Mutational analysis of a nanobody designed against a LytTR family transcriptional regulator

Target sequence: MLKVSQKEVLYIEGGKDYVKIVTPAKVYLMHETMKDMQENLGDKFIRVHRSYIVAADHIKIIKADAVVLSNDNQIPIGSLYKQELLDYFKK

Starting nanobody sequence: DVQLVESGGGVVQPGGSLRLSCVASGYSISSLGLGWYRQAPGKEREKVAHIYLGGSTFYADSAKGRFTISRDESKNTVYLQMNSLRPEDTAAYYCRAFLSETLAAYWGQGTLVTVSS

Here is the predicted structure of the unmutated complex.
Amino acid sequence: MLKVSQKEVLYIEGGKDYVKIVTPAKVYLMHETMKDMQENLGDKFIRVHRSYIVAADHIKIIKADAVVLSNDNQIPIGSLYKQELLDYFKK
Amino acid sequence: DVQLVESGGGVVQPGGSLRLSCVASGYSISSLGLGWYRQAPGKEREKVAHIYLGGSTFYADSAKGRFTISRDESKNTVYLQMNSLRPEDTAAYYCRAFLSETLAAYWGQGTLVTVSS
Repeated sequence: MLKVSQKEVLYIEGGKDYVKIVTPAKVYLMHETMKDMQENLGDKFIRVHRSYIVAADHIKIIKADAVVLSNDNQIPIGSLYKQELLDYFKK
Repeated sequence: DVQLVESGGGVVQPGGSLRLSCVASGYSISSLGLGWYRQAPGKEREKVAHIYLGGSTFYADSAKGRFTISRDESKNTVYLQMNSLRPEDTAAYYCRAFLSETLAAYWGQGTLVTVSS
């Protein structure tokens, strides 16, 4: 049985049949859709791209076309997701 | 850990109705994503309906307009109301919970639905 602390998750990447749950220690595979992950993970996670959900607490920099995470990975921002991302941090 | 117990399956004629129940223990259903899956003999398990943490819902095309997922937090129970049943709805129906804190999925043991004339 897969058990991953939500706090350890940096980002989630969509694949064909699985999502990749990326943490500093390991990458886990889970049979789940991006829509289900987005809807079930709550507001500490932001979908930034058709294929990516990132942990808000791990975003270091928001560039025009990518976010830079605390581990220096860069995750692309999809055009349909950019406004939601910007709105998340306006407050 | 989450435990899930389904009930409400049975034999029904085409056009009939059934309500499936899934009682959760170990966590409040307010903290869980909850859904119903089914598996007919010789077929892959398919997602039928899901209710997310925020209350939004998903329905498979085969279920839209006939099935309704709902929950009752006071009874820690999720339901699947199945109306206008057809022979192709015959399957074992499974409740599934997703716990976001641990990104873990939990399954019930299933309840059998048979639709026959």

The target comes from a Cytophagales LytTR family regulator and may represent one domain of it. The site combines a helical stretch (Asp36 to Leu41), the neighbouring Glu32, a hydrophobic patch that includes Ile21 and Met30, and the N-terminal segment (Met1 to Gln6). In the starting complex, the nanobody's CDR2 lies against the helix, while CDR3 covers the patch and runs alongside the N-terminal segment. Binder Asp1, Lys47 and Arg96 form salt bridges with target Lys3, Asp36 and Glu32, respectively.

All structures and binding changes reported here come from computational prediction, not from measurement. Residues are numbered sequentially along each chain, without an antibody numbering scheme. Every mutation is in the binder, and each step is compared with the parent sequence, the best design up to that point.

Step 1. Leu53Val in CDR2 and Ser100Gly in CDR3 leave predicted affinity about the same. Leu53 packs against target Asn40, whereas the shorter valine only grazes Glu39 and Asn40. Glycine keeps the hydrogen bond from position 100 to target Gln6, which uses the binder's backbone and so needs no side chain. Neither mutation is retained.

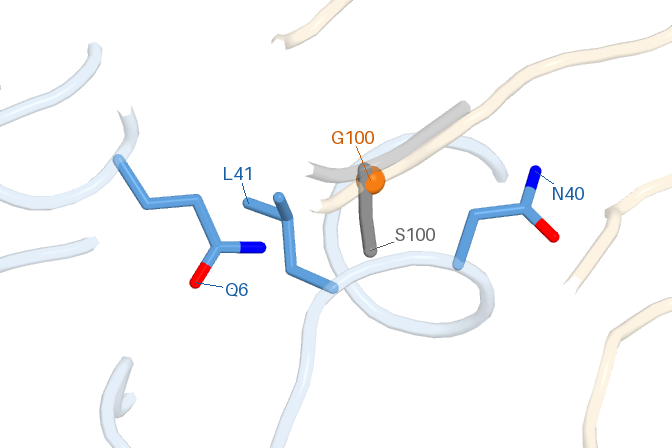
Ser100Gly near target Gln6, Asn40 and Leu41, with the old side chain in gray, the new one in orange and target residues in blue. The close-ups each come from a single predicted structure, whose polar contacts are dashed; the description keeps to bonds found in a majority of the models.

Step 2. His50Thr in CDR2 is predicted to improve binding. The histidine makes only marginal contact with target Asn40, and the smaller threonine has no persistent partner on the target, so the contacts do not explain the gain. Thr50 enters the parent sequence.

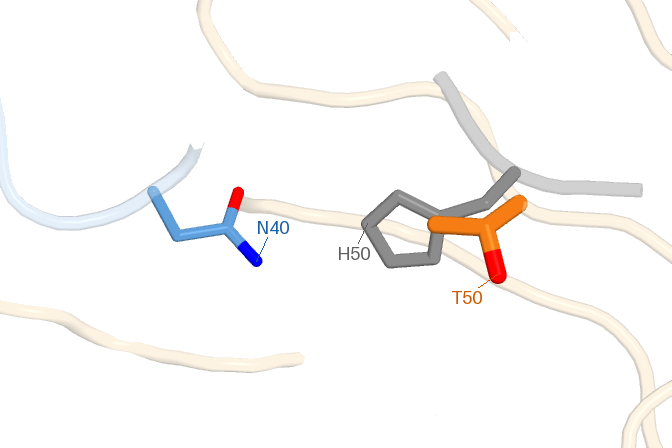
His50Thr beside target Asn40.

Step 3. With Tyr52Phe in CDR2, predicted affinity decreases sharply. Tyr52 hydrogen-bonds to target Asp36 and packs against Asp36 and Glu39, but the phenylalanine variant cannot be placed reliably on the target. The two side chains differ only by a hydroxyl, which suggests that this group helps anchor CDR2 on the acidic helix. The mutation is discarded.

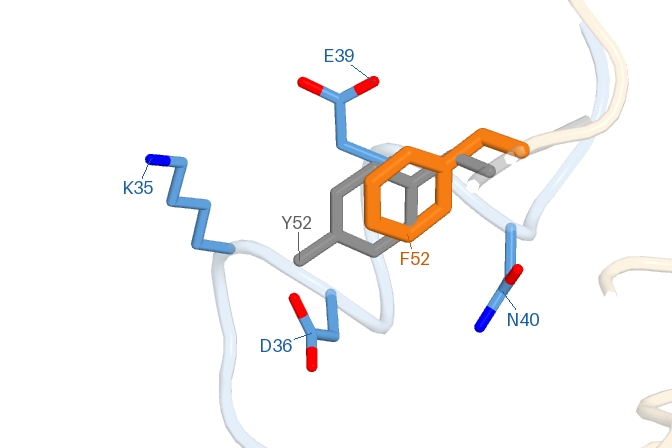
Tyr52Phe near target Lys35, Asp36, Glu39 and Asn40.

Step 4. Phe98Glu and Ala104Ile, both in CDR3, come out far behind in the prediction, with no dependable binding arrangement. Phe98 packs against target Met30, Met37 and Asn40, while Ala104 merely brushes Leu2 and Lys3. A carboxylate would plausibly be ill suited to the methionine surface, although the isoleucine may also contribute. The parent sequence stands.

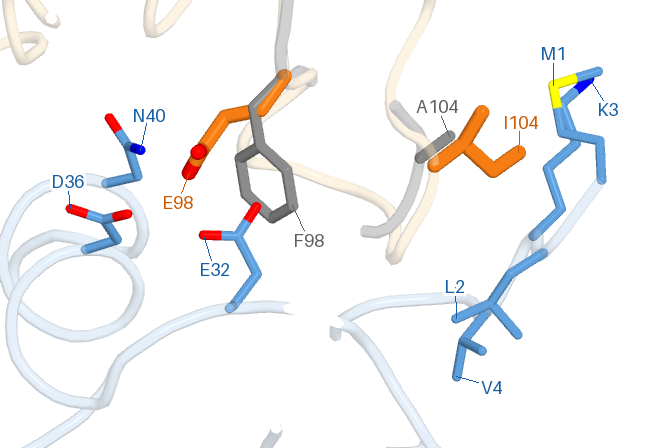
Phe98Glu and Ala104Ile overlaid on the parent's pose, with target Met1 to Val4, Glu32, Asp36 and Asn40.

Step 5. Gly33Asn in CDR1 together with Phe98Ser is expected to hurt considerably, and the geometry of the complex becomes uncertain. Serine is too small and polar to cover target Met30 and Met37 as the phenyl ring does. Asparagine also adds bulk where Gly33 lightly touches target Asn40, so either change could be responsible. Both are dropped.

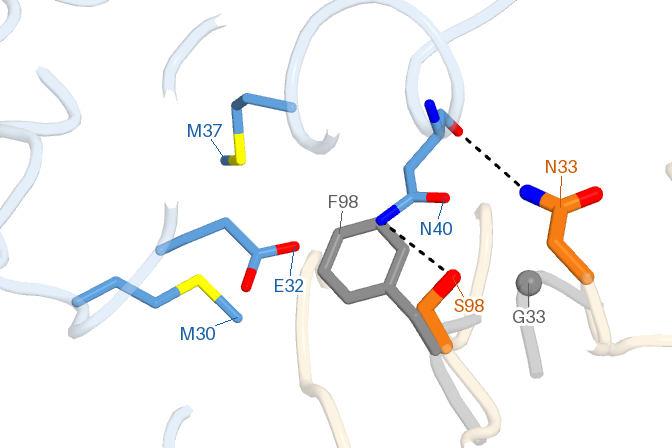
Phe98Ser and Gly33Asn with target Met30, Glu32, Met37 and Asn40.

Step 6. Thr102Pro and Tyr106Phe in CDR3 make little difference to predicted binding. Proline, which has no amide hydrogen, gives up the main-chain hydrogen bond to target Val4 and packs on Lys3 instead. Phe106 rests on target Met1 as the tyrosine does.

Elsewhere, binder Glu101 trades its backbone bond with target Gln6 for a hydrogen bond to Ser5, and binder Ser100 loses its packing on Leu41. Binder Arg96 gains a bond to the backbone of target His31, and binder Phe98 reaches Glu32. These shifts may roughly cancel, and the parent sequence is kept.

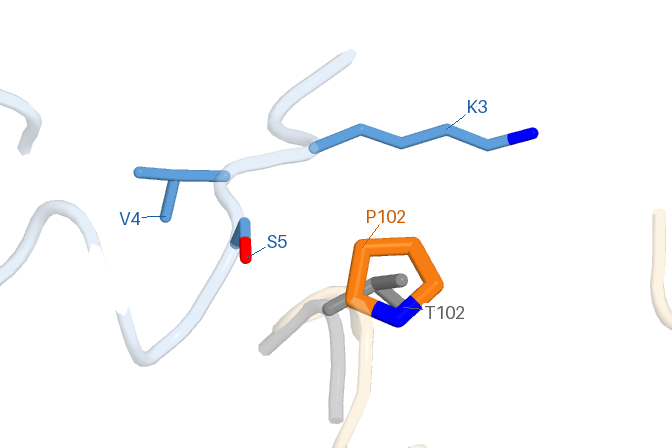
Thr102Pro alongside target Lys3, Val4 and Ser5.

Step 7. Tyr52Ile with Leu53Thr is predicted to impair binding severely, and no well-defined complex emerges. Isoleucine cannot reproduce the tyrosine's hydrogen bond to target Asp36, and threonine shortens the side chain facing Asn40. Given step 3, the loss of Tyr52 is the likelier cause. Neither mutation is adopted.

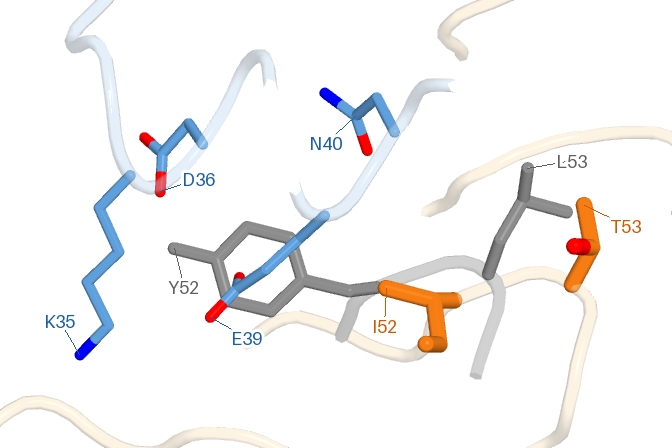
Tyr52Ile and Leu53Thr near target Lys35, Asp36, Glu39 and Asn40.

Step 8. The CDR3 pair Phe98Leu and Glu101Val falls far behind in the prediction and lacks a credible docked position. Leucine is hydrophobic but offers less surface than phenylalanine to target Met30 and Met37. Glu101 binds target Gln6 through main-chain atoms, which valine could in principle also do. This points to the aromatic ring, without isolating it, and the pair is rejected.

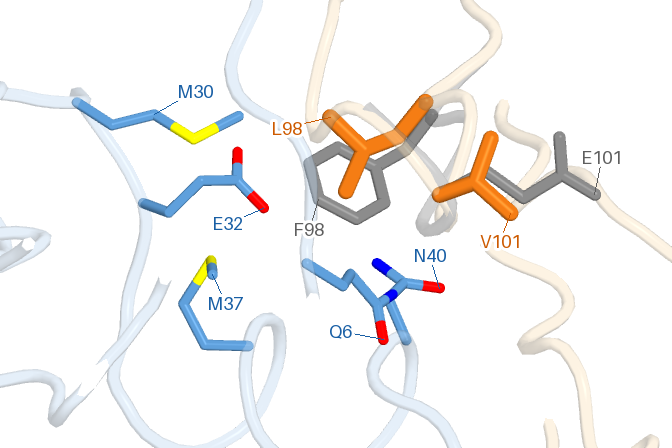
Phe98Leu and Glu101Val with target Gln6, Met30, Glu32, Met37 and Asn40.

Step 9. Predicted affinity decreases steeply with Tyr52Lys and Leu53Ile, and the binder's placement becomes unreliable. Lysine complements the charge of target Asp36 and Glu39, but its flexible chain probably cannot replace a rigid ring that both packs and hydrogen-bonds. Isoleucine is a conservative change next to target Asn40, though its effect is not separated. The parent sequence is unchanged.

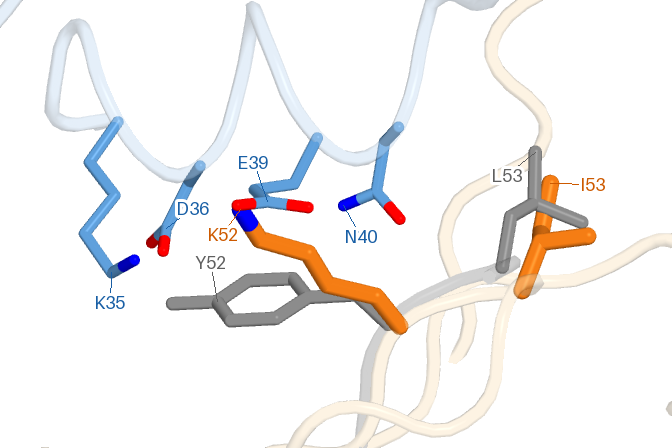
Tyr52Lys and Leu53Ile overlaid on the parent's pose, with target Lys35, Asp36, Glu39 and Asn40.

Step 10. Tyr52Ile combined with Leu103Val in CDR3 is expected to hurt greatly, leaving the binding mode unresolved. In the parent, Leu103 nestles among target Gln6, Val9, Ile21 and Leu41, a largely nonpolar pocket that valine would fill less fully. Removing the Tyr52 bond to target Asp36 could alone account for the result, so the cost of Val103 is unknown. Both are set aside.

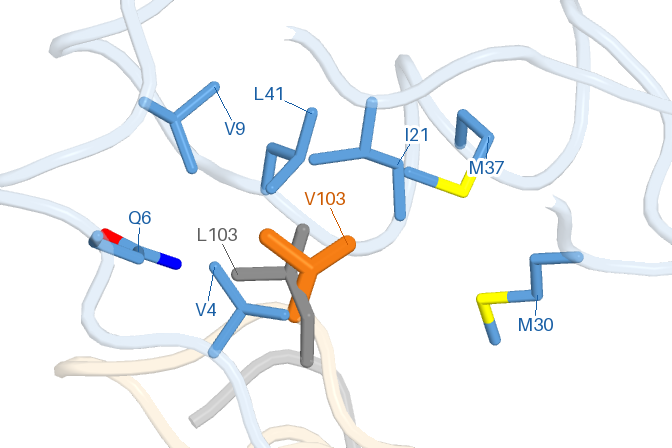
Leu103Val among target Val4, Gln6, Val9, Ile21, Met30, Met37 and Leu41.

Step 11. Ser56Asn in CDR2 and Ala105Trp in CDR3 come out ahead in the prediction. Asparagine preserves the serine's hydrogen bond to target Glu39 and also packs against that residue. Ala105 just reaches target Met1, and the much larger tryptophan makes only light contact with Met1 and Glu32. Either added surface could underlie the gain, and both mutations join the parent sequence.

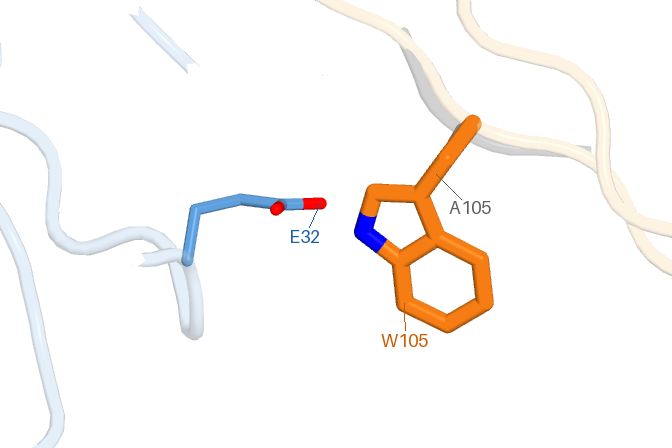
Ala105Trp beside target Glu32.

Step 12. Leu53His has essentially no effect on predicted affinity. In the current parent, Leu53 only skims target Glu39 and Asn40, and histidine makes no lasting contact. As in step 1, this side chain appears to contribute little. Leucine is kept.

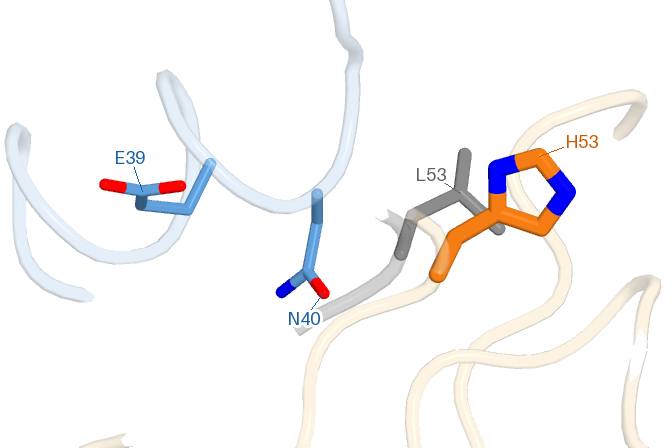
Leu53His near target Glu39 and Asn40.

Step 13. Tyr52Trp with Ser100Glu is predicted to impair binding markedly, and the variant has no trustworthy fit to the target. Tryptophan is aromatic and can donate a hydrogen bond, but its different shape may not present that donor to target Asp36. Glutamate also brings a charge to where Ser100 packs on target Leu41 and bonds through its backbone to Gln6. The effects cannot be separated, and neither change is kept.

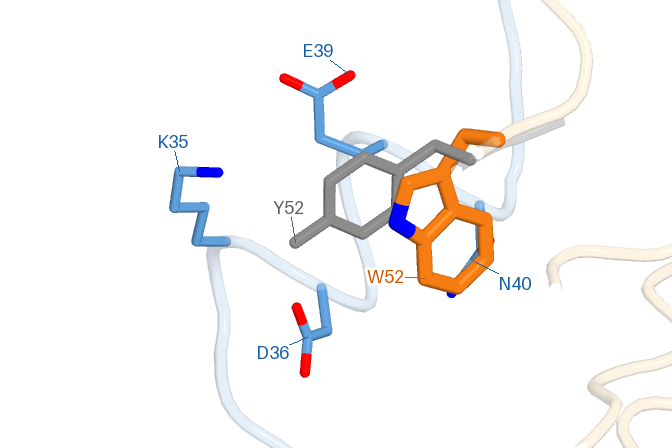
Tyr52Trp overlaid on the parent's pose, with target Lys35, Asp36, Glu39 and Asn40.

Step 14. Thr102Glu comes out level with the parent in the prediction. Glutamate retains both the packing on target Lys3 and the main-chain bond to Val4, but forms no salt bridge with the lysine. Binder Trp105 gains packing on target Met30 without evident benefit. Position 102 seems tolerant of different side chains, and threonine stays.

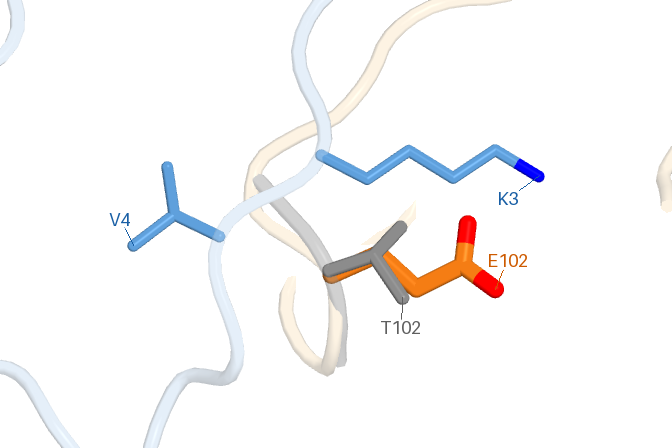
Thr102Glu alongside target Lys3 and Val4.

Step 15. Tyr52Arg and Trp105Gly cause a large decrease in predicted affinity, with no convincing orientation on the target. Like lysine, arginine offers positive charge to target Asp36 and Glu39 but lacks the phenol's shape. Glycine additionally removes the light contact of Trp105 with target Met1 and Glu32, and may make CDR3 more flexible. The variant is discarded.

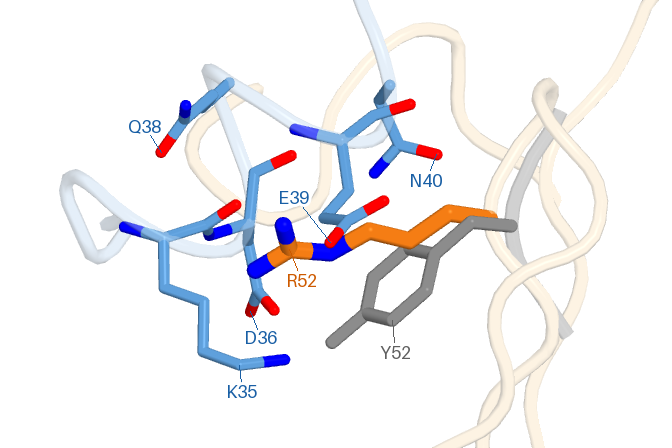
Tyr52Arg overlaid on the parent's pose, with target Lys35, Asp36, Gln38, Glu39 and Asn40.

Step 16. Phe58Gln in CDR2 is expected neither to help nor to hurt. The phenylalanine has no consistent target contact, and glutamine only brushes target Lys35 and Asp36, as befits a position at the rim of the interface. The parent sequence retains Phe58.

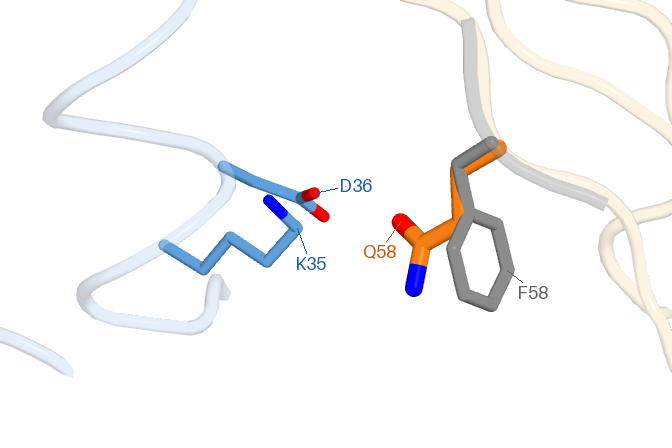
Phe58Gln near target Lys35 and Asp36.

Step 17. Predicted affinity increases with Thr50His and Gly54Thr in CDR2. Gly54 scarcely meets target Glu39, whereas threonine packs against it and hydrogen-bonds to it, both backbone to backbone and through a further polar contact. Binder Leu53 also gains a main-chain bond to Glu39.

His50, which reverses step 2, now hydrogen-bonds to target Asn40, where Thr50 has no steady contact. Its value may therefore depend on how the surrounding loop sits, although the mutations are not tested separately in this parent. Both are carried forward.

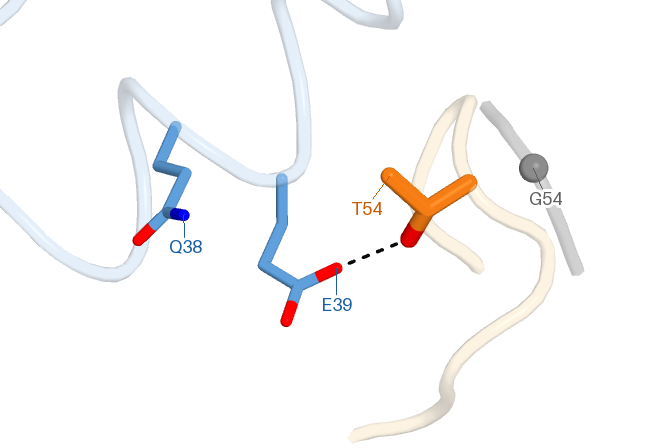
Gly54Thr against target Gln38 and Glu39.

Step 18. Tyr52Leu comes out far behind in the prediction. Leucine still packs on target Asp36 and Glu39, but loses the hydrogen bond to Asp36 and the packing on Asn40. Binder His50 also loses its bond to target Asn40, while Leu53 and Thr54 each give up hydrogen bonding to Glu39, wholly or in part. Tyr52 thus appears to position its neighbours as well as make its own contacts, and it is retained.

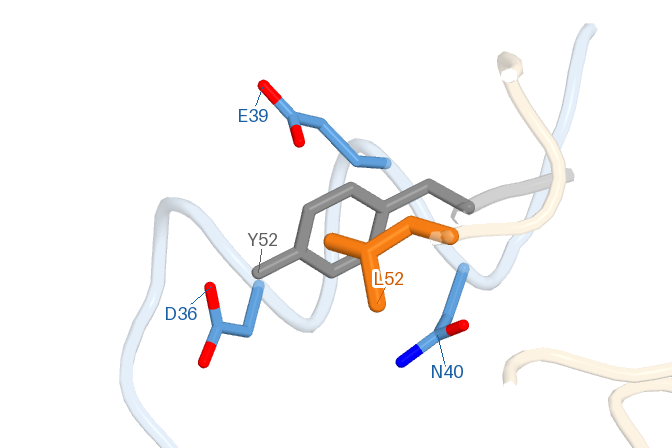
Tyr52Leu with target Asp36, Glu39 and Asn40.

The best design overall is that of step 17, which differs from the start by Gly54Thr, Ser56Asn and Ala105Trp. It is predicted to bind far better than the starting nanobody, with moderate confidence in the modelled interface.

Final sequence: DVQLVESGGGVVQPGGSLRLSCVASGYSISSLGLGWYRQAPGKEREKVAHIYLTGNTFYADSAKGRFTISRDESKNTVYLQMNSLRPEDTAAYYCRAFLSETLAWYWGQGTLVTVSS

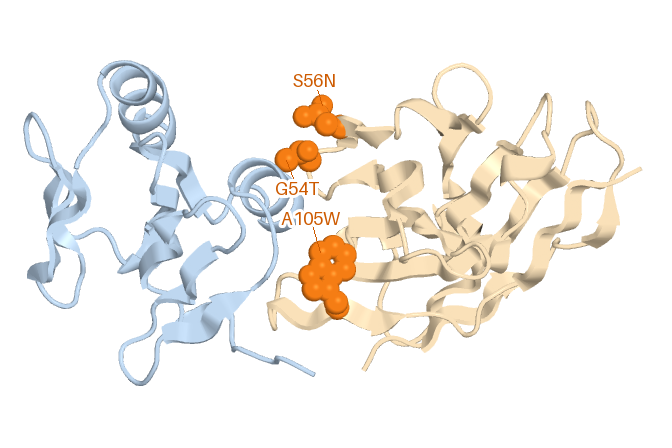
The final complex, with the target in pale blue, the binder in pale orange and side chains that differ from the start as orange spheres.

Against the target's helix, the predictions favor tyrosine at binder position 52, hydrogen-bonded to Asp36 and packed along Glu39 and Asn40. Every replacement tried is predicted to be much worse, including phenylalanine and leucine on their own. Around it, the favored design has compact, neutral polar residues, Thr54 and Asn56, on target Glu39, and His50 on target Asn40.

Over the hydrophobic patch, the predictions favor keeping binder Phe98 on target Met30 and Leu41, and Leu103 against Val9, Ile21 and Leu41, although both are tested only in combination with other mutations. In the final model, binder Trp105 packs on target Met30 and Glu32 and hydrogen-bonds to the latter. Binder residues 100 to 102 engage target Gln6 and Val4 mainly through backbone, and Tyr106 covers Met1. The salt bridges from binder Asp1, Lys47 and Arg96 remain but are untested.

Binder positions 53, 58 and 102 accept some variation without predicted gain. The changes to avoid, on these predictions, are any replacement of Tyr52, even by a positive residue facing the acidic helix, and smaller or charged side chains in place of Phe98.